The target is 2-oxo-4-hydroxy-4-carboxy-5-ureidoimidazoline decarboxylase from Actinomycetes.

Target sequence: MPLALAEFNSAPAAELRPTLTACLAVPRWVDTVLEGRPYADFAALSKAADSATPLRRNEIRDAIAAHPRIGERPTSKGSDADWSRSEQSGVDNADEFAAANAEYEARFGHVFLVCASGRSGEELLANLRSRLGNDPETELDVAGAELAKIAQLRLAKAVTA

Starting minibinder sequence: SSLSFEEFMERSLEAMREYKEMAKKGEEFSPKEYYLINLFYRLFADENDEIEELYFEIREYVQ

Folding the sequences together gives this model.
């Protein structure tokens, strides 16, 4: 349930910590946002949150690992062929996206993260495919930039002006 | 043709509703279906509260 900015500014930090961690599971980012209170408006809050970015690579790894998942991570062996033959997903581009996502996870060892808001399925697939070609450390930095965008969307939902 | 964000999200929601019904019946998901469930959550849960709710309901059934 969203908080008014005035309530956000006055609430005990311990009460807000779960909400902010849900926006971005990076303690330094959470601390930065809490320590900058009070904020005059959302733009000031958003700017303070951005001051903790770019994220450090260890922070990015920890934040990625905090994302929920269901089921076992597939091994890099043997599962990719099954993805190309399915006609039963019910979502046209999703089969292609899911196959590319499985390839991404096999290559990089972590889930694919992207700020999907306002992007078409074609744009999201193109983002994933281009990122498959990145060096692992470059890709980690890109994932961190996407995490920061997601954090801003989540923050905007959590705190209303 | 390319799906808009909203169209992709709506089709993903319809798929997630079906996955919930499968989970309720005790049906096991294939590896691909698990990837799709996780994918739809990652793409759309921040924009669609029903997708978020369905994801965690599915998780409860498949534990």
């Amino acid at each position: 349930m969203p908080l008014a900015l005035a309530e956000f500014n006055s609430a005990p930090a311990a009460e807000l910590r779960p909400t902010l961690t849900a926006c971005l599971a990076v303690p330094r980012w959470v601390d930065t946002v809490l320590e900058g209170r009070p904020y005059a408006d959302f733009a000031a809050l958003s700017k303070a949150a951005d001051s903790a970015t770019p994220l450090r690579r260890n922070e990015i790894r920890d934040a990625i690992a905090a994302h929920p998942r269901i089921g076992e991570r597939p091994t890099s062996k043997g599962s990719d062929a099954d993805w190309s033959r399915s006609e039963q997903s019910g979502v046209d581009n999703a089969d292609e996206f899911a196959a590319a996502n499985a390839e991404y996870e096999a290559r990089f060892g972590h889930v694919f993260l992207v700020c999907a808001s306002g992007r078409s399925g074609e744009e999201l697939l193109a983002n994933l495919r281009s990122r498959l070609g990145n060096d692992p450390e470059t890709e980690l930095d890109v994932a961190g930039a996407e995490l920061a965008k997601i954090a801003q969307l989540r923050l905007a939902k959590a705190v209303t002006a | 043709s390319s799906l808009s964000f909203e169209e992709f999200m709506e089709r993903s929601l319809e798929a997630m509703r079906e996955y919930k019904e499968m989970a309720k019946k005790g049906e096991e998901f294939s590896p691909k279906e698990y990837y799709l469930i996780n994918l739809f959550y990652r793409l759309f849960a921040d924009e669609n509260d029903e997708i978020e709710e369905l994801y965690f309901e599915i998780r409860e059934y498949v534990q």

All structures and binding outcomes here are computational predictions, and none has been measured.

## Step 1: D46E/R59E

With D46E/R59E, predicted binding is weaker than for the starting design. Binder Glu46 keeps the salt bridge that Asp46 makes with target Arg154, but the backbone hydrogen bond to target Lys157 disappears. Position 59 rests against target Ile70 either way. The longer acid may fit less well, though the charge reversal at 59 could also be responsible.

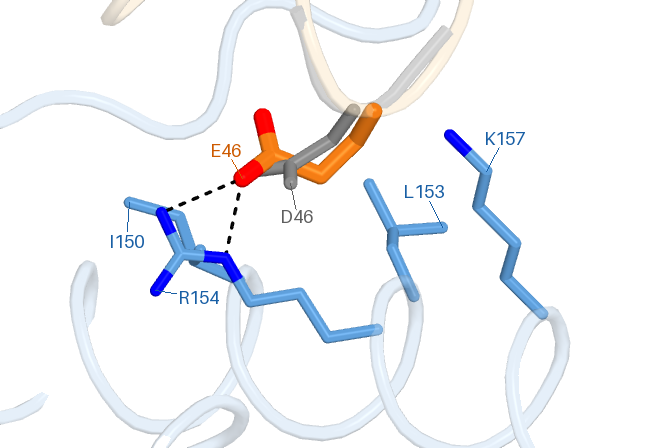
D46E near target Leu153, Arg154 and Lys157, with the old side chain gray, the new one orange and target residues blue. Dashes in these pictures mark polar contacts in a single prediction; the text counts only contacts that most of the models share.

## Step 2: K32R/L36S

K32R/L36S underperforms the starting design in silico. Binder Lys32 lies against target Trp83 and Ser86 and forms a salt bridge with Asp95; arginine, despite its matching charge, keeps only Trp83. Binder Leu36 covers target Ala94 and Ala98, while the small, polar serine only grazes Ala98. Either loss could account for the result.

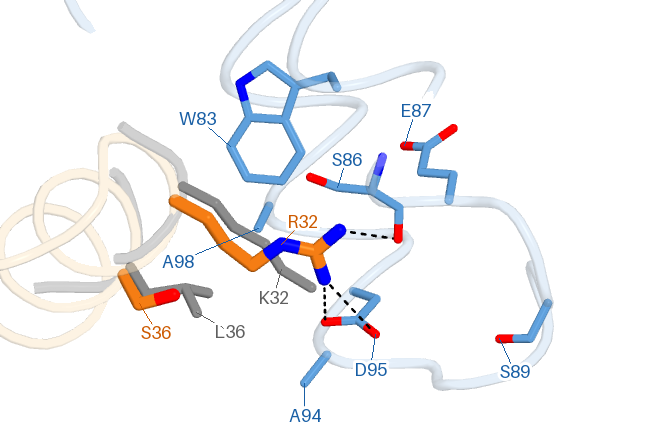
K32R/L36S beside target Trp83, Ser86, Ala94, Asp95 and Ala98.

## Step 3: S2T/Y41I

Predicted affinity decreases with S2T/Y41I. In the starting design, binder Ser2 hydrogen-bonds to target Glu122, and binder Tyr41 leans on target Pro68. Aromatic rings often sit well against proline, an arrangement isoleucine cannot copy. The variant has no reliable modelled pose, however, so its contacts are unknown.

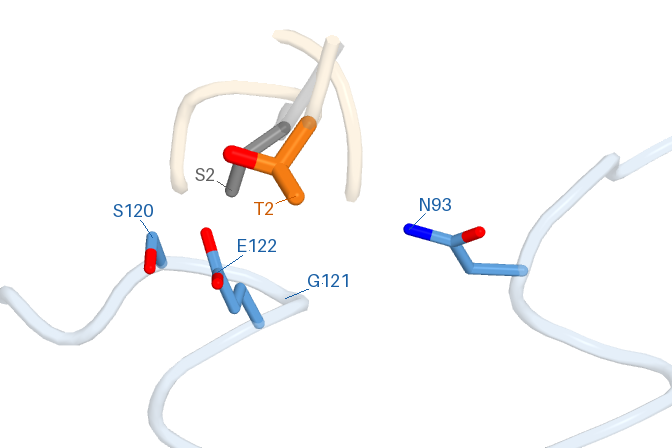
S2T near target Gly121 and Glu122, with the variant laid onto the earlier design's pose.

## Step 4: F5W/Y34N

F5W/Y34N scores far below the starting design, and the complex cannot be modelled with confidence. Binder Phe5 normally lies along the target loop from Ala116 to Arg119, and binder Tyr34 covers target Ile70 and Gly71. Tryptophan may be too large for the first site, or asparagine too small and polar for the second.

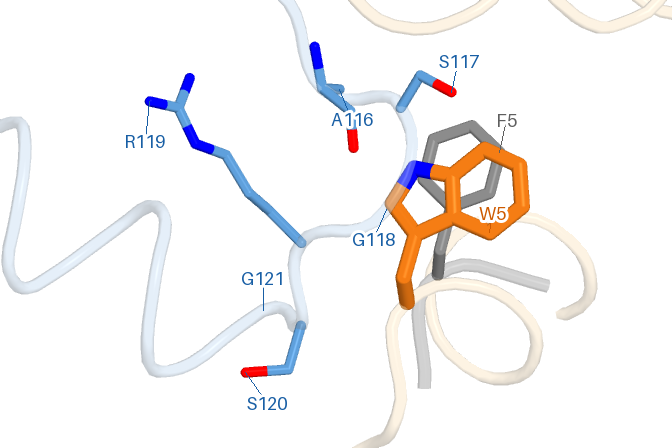
F5W beside target residues Ala116 to Gly121.

## Step 5: I37V/L43V

For I37V/L43V, predicted binding weakens. Binder position 37 scarcely reaches target Ile70 with either side chain. The clearer change is at binder position 43, where leucine touches target Phe97, Ala116 and Leu124 but valine reaches only Phe97. Shortening this side chain probably leaves a hydrophobic pocket underfilled.

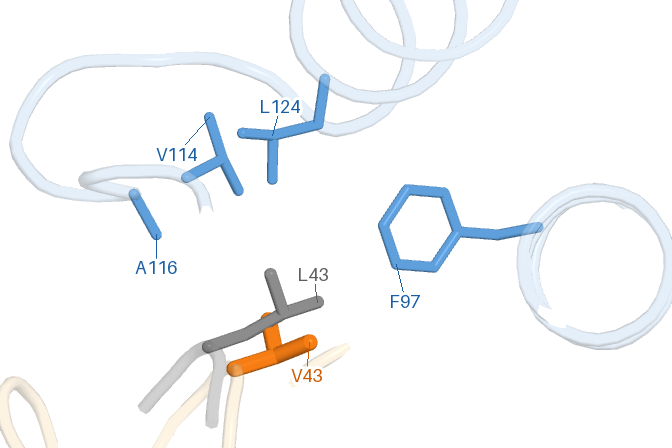
L43V among target Phe97, Val114, Ala116 and Leu124.

## Step 6: F8I

On its own, F8I lowers predicted affinity. The ring of binder Phe8 spans target Phe97, Gly121 and Leu124, whereas isoleucine retains only Gly121. Nearby, binder Ser2 and Glu47 lose their hydrogen bonds to target Glu122 and Ser117. The ring seems both to cover hydrophobic surface and to steady its surroundings.

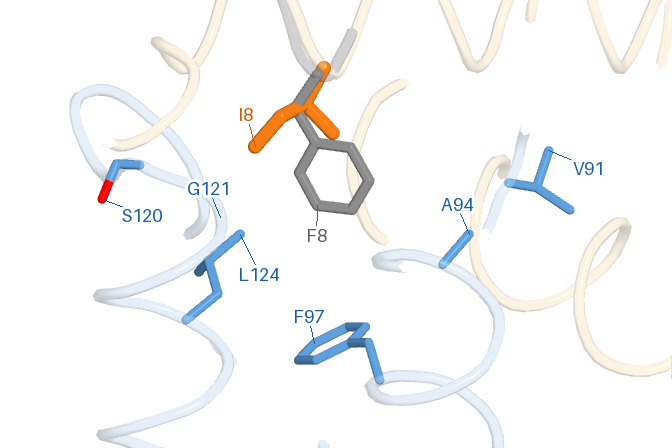
F8I near target Phe97, Gly121 and Leu124.

## Step 7: N38W/D46Y

N38W/D46Y underperforms the starting design by a wide margin in silico, leaving no trustworthy pose. Binder Asn38 sits against target Arg69 and hydrogen-bonds to the Ile70 backbone, where tryptophan may find too little room. Tyrosine also lacks the charge that pairs binder Asp46 with target Arg154. The two effects cannot be separated.

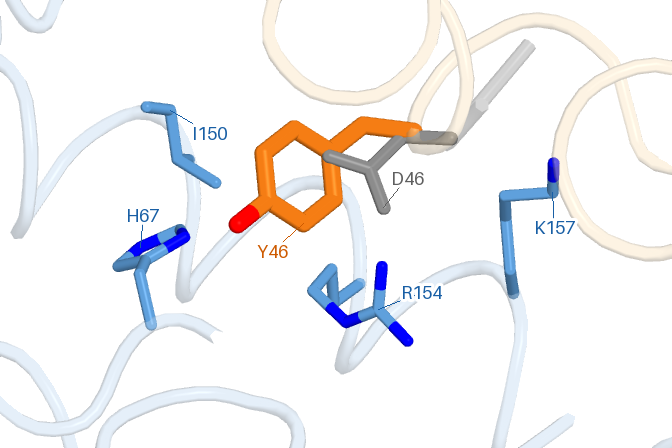
D46Y near target Ile150, Arg154 and Lys157.

## Step 8: L43F/Y55F

With L43F/Y55F, predicted binding is far stronger. Binder Phe43 keeps leucine's contacts with target Phe97, Ala116 and Leu124 and adds Phe112 and Val114, suggesting that it fills the pocket more completely. Binder Phe55 gives up the tyrosine hydroxyl's hydrogen bonds to the backbone of target Pro68, Arg69 and Ile70, yet nestles against all three. Both substitutions are carried forward in the best design so far.

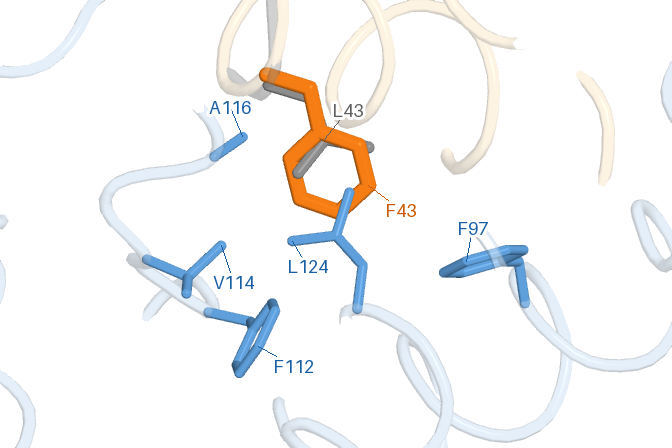
L43F among target Phe97, Phe112, Val114, Ala116 and Leu124.

## Step 9: Y34F/I37W

Y34F/I37W scores far below the best design so far. Beforehand, binder Tyr34 rests on target Ile70, and binder Ile37 just brushes it. No dependable pose emerges for the variant. Tryptophan might crowd this target loop, or the tyrosine hydroxyl might matter, but the contacts cannot settle which.

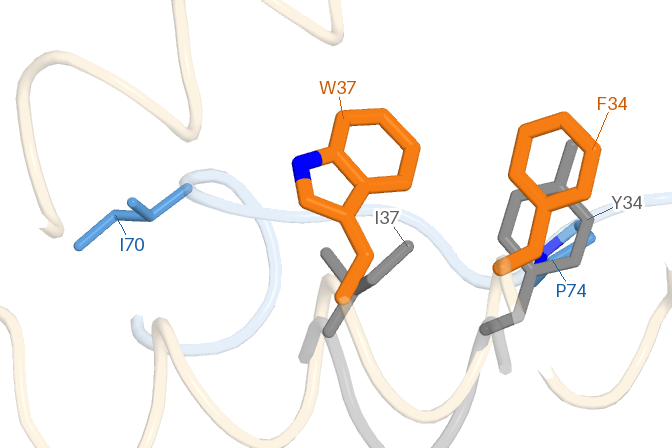
Y34F/I37W beside target Ile70 and Pro74.

## Step 10: N38R/D46H

Predicted affinity drops sharply with N38R/D46H, and the binder cannot be placed reliably. Replacing binder Asn38 with arginine would put a long, positive side chain beside target Arg69. Histidine is a poor substitute for binder Asp46 in a salt bridge with target Arg154. As in step 7, added bulk at 38 and lost charge at 46 are both plausible causes.

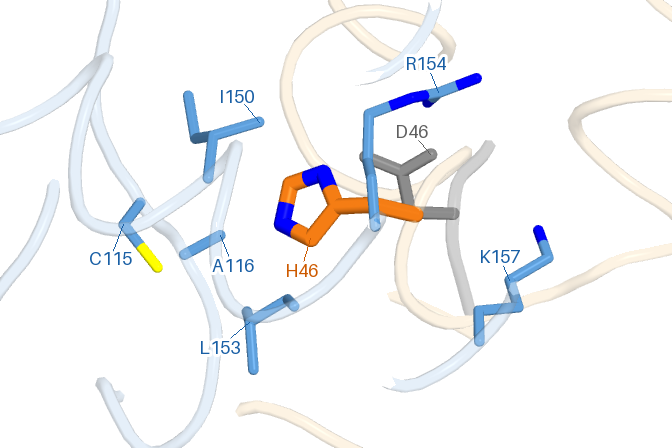
D46H near target Leu153, Arg154 and Lys157.

## Step 11: F43L

F43L makes predicted binding far weaker than for the best design so far. Back at binder position 43, leucine still meets target Phe97, Ala116 and Leu124 but loses Phe112 and Val114. Because binder Phe55 stays in place, this reversal isolates the value of Phe43 and suggests that it supplies much of the gain in step 8.

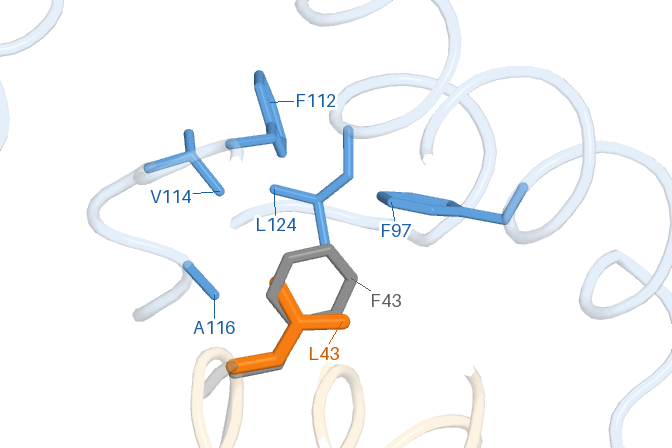
F43L among target Phe97, Phe112, Val114, Ala116 and Leu124.

## Step 12: V62I

V62I falls far below the best design so far in silico. Binder Ile62 makes fuller contact with target Ile70 than valine does, and binder Tyr35 gains a hydrogen bond to target Glu105. These apparently helpful changes do not explain the result: more contact need not mean a better design.

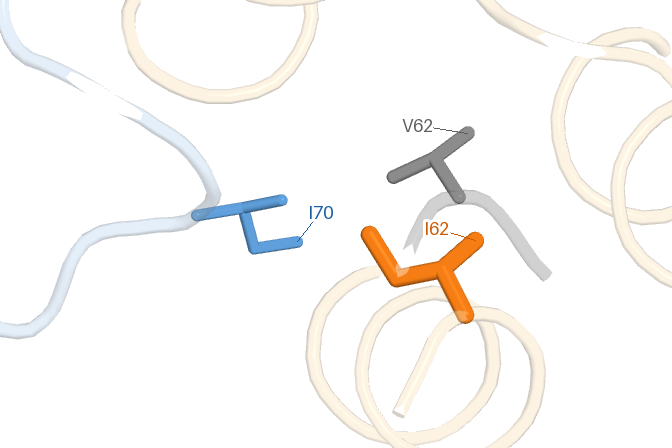
V62I beside target Ile70.

## Step 13: N38G

With N38G, predicted affinity increases. Glycine gives up binder Asn38's contact with target Arg69 and its hydrogen bond to the Ile70 backbone, but other binder residues make up ground. Ile37 settles onto target Ile70, Arg42 reaches target Leu113, and Arg59 hydrogen-bonds to the target Arg69 backbone. Removing the side chain may let the binder's second helix sit more snugly, consistent with the poor showing of both variants that are bulky here. Gly38 joins the best design so far.

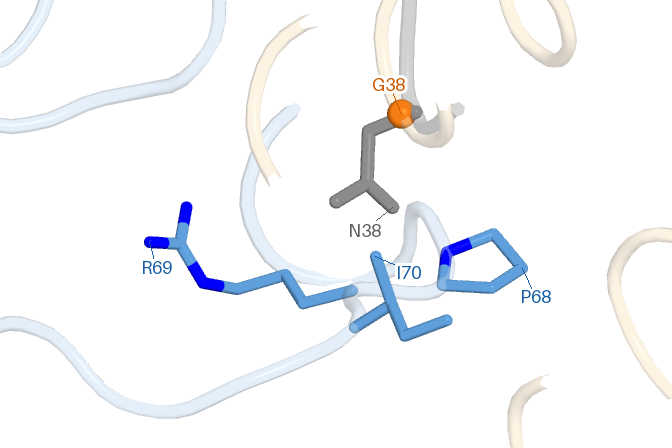
N38G beside target Pro68, Arg69 and Ile70.

## Step 14: F8M/F40Y

F8M/F40Y underperforms the best design so far in silico. Binder Met8 keeps target Val91 and Gly121 and adds Ser120, but loses Phe97 and Leu124, just as isoleucine does in step 6. Binder Tyr40 preserves phenylalanine's contact with target Val91 and adds a hydrogen bond to the Gly90 backbone. The missing ring at position 8 is the likelier cause.

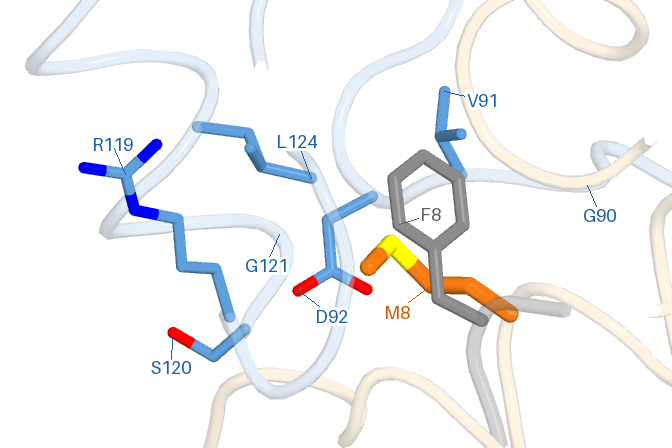
F8M near target Val91, Ser120, Gly121 and Leu124.

## Step 15: F40Y/R42V

F40Y/R42V outperforms the best design so far in silico. Binder Arg42 has a salt bridge to target Glu105 and hydrogen bonds to Asn101 and the Phe112 backbone. Valine loses these and instead sits against target His67 and Leu113. Binder Tyr40 now only skims target Val91 and Ala94, while binder Tyr34 gains a hydrogen bond to target Arg69.

A compact, nonpolar residue at 42 may avoid the cost of burying a charge near target Arg69, though neither substitution is tested alone. Both are carried forward.

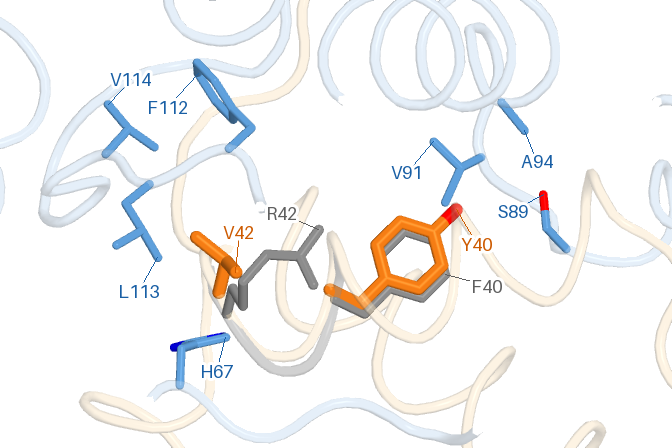
R42V/F40Y near target His67, Val91, Ala94 and Leu113.

## Step 16: R11H/Y41H

R11H/Y41H leaves predicted binding about the same. Binder Arg11 hydrogen-bonds to the backbone of target Gly90, whereas His11 finds no lasting partner. Binder His41 touches target His67 and Pro68 more lightly than tyrosine does. These interactions appear to contribute little, and the substitutions are not kept.

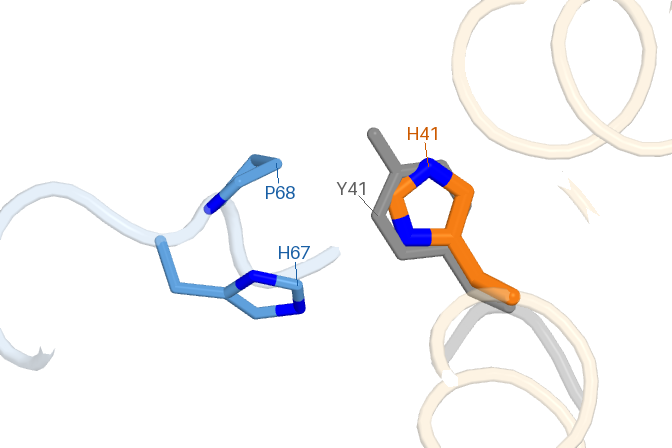
Y41H beside target His67 and Pro68.

## Step 17: F43W/R59W

For F43W/R59W, predicted binding is far weaker than for the best design so far, with no credible pose. Binder Phe43 already contacts target Phe97, Val114, Ala116 and Leu124, so tryptophan may overfill that pocket. Replacing binder Arg59 with tryptophan could equally disturb the fit against target Ile70.

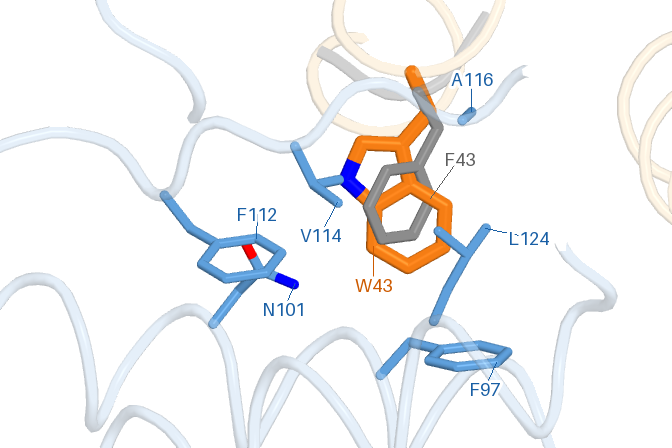
F43W among target Phe97, Phe112, Val114, Ala116 and Leu124.

## What the predictions favor

The best design overall comes from step 15 and carries N38G/F40Y/R42V/L43F/Y55F. It scores far above the starting design and has a confidently predicted interface.

Final sequence: SSLSFEEFMERSLEAMREYKEMAKKGEEFSPKEYYLIGLYYVFFADENDEIEELFFEIREYVQ

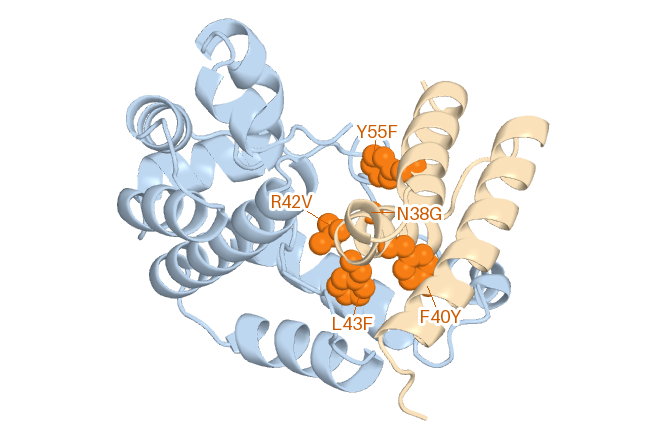
The whole final complex, with the target pale blue, the binder pale orange and side chains that differ from the start as orange spheres.

Above all, the predictions favor phenylalanine at binder positions 43 and 8, both against the hydrophobic surface around target Phe97 and Leu124. The aliphatic replacements tried cover less of it and score lower.

Along the target loop from His67 to Pro74, they favor making room with glycine at binder position 38, while binder Tyr34 and Phe55 supply aromatic cover. Valine at binder position 42, together with Tyr40, is preferred over the original arginine and phenylalanine despite the lost salt bridge.

The best design also retains binder Phe5 on the target's Ala116 to Arg119 loop, Leu36 on target Ala94 and Ala98, and salt bridges from binder Lys32 and Asp46 to target Asp95 and Arg154. Support for these is less direct, since each is changed only alongside another residue.

The predictions discourage shrinking binder residues 8 or 43, replacing Asp46, and enlarging Val62. They also argue for caution with bulk: every variant adding tryptophan, at binder position 5, 37, 38, 43 or 59, scores far lower, although each comes from a double substitution.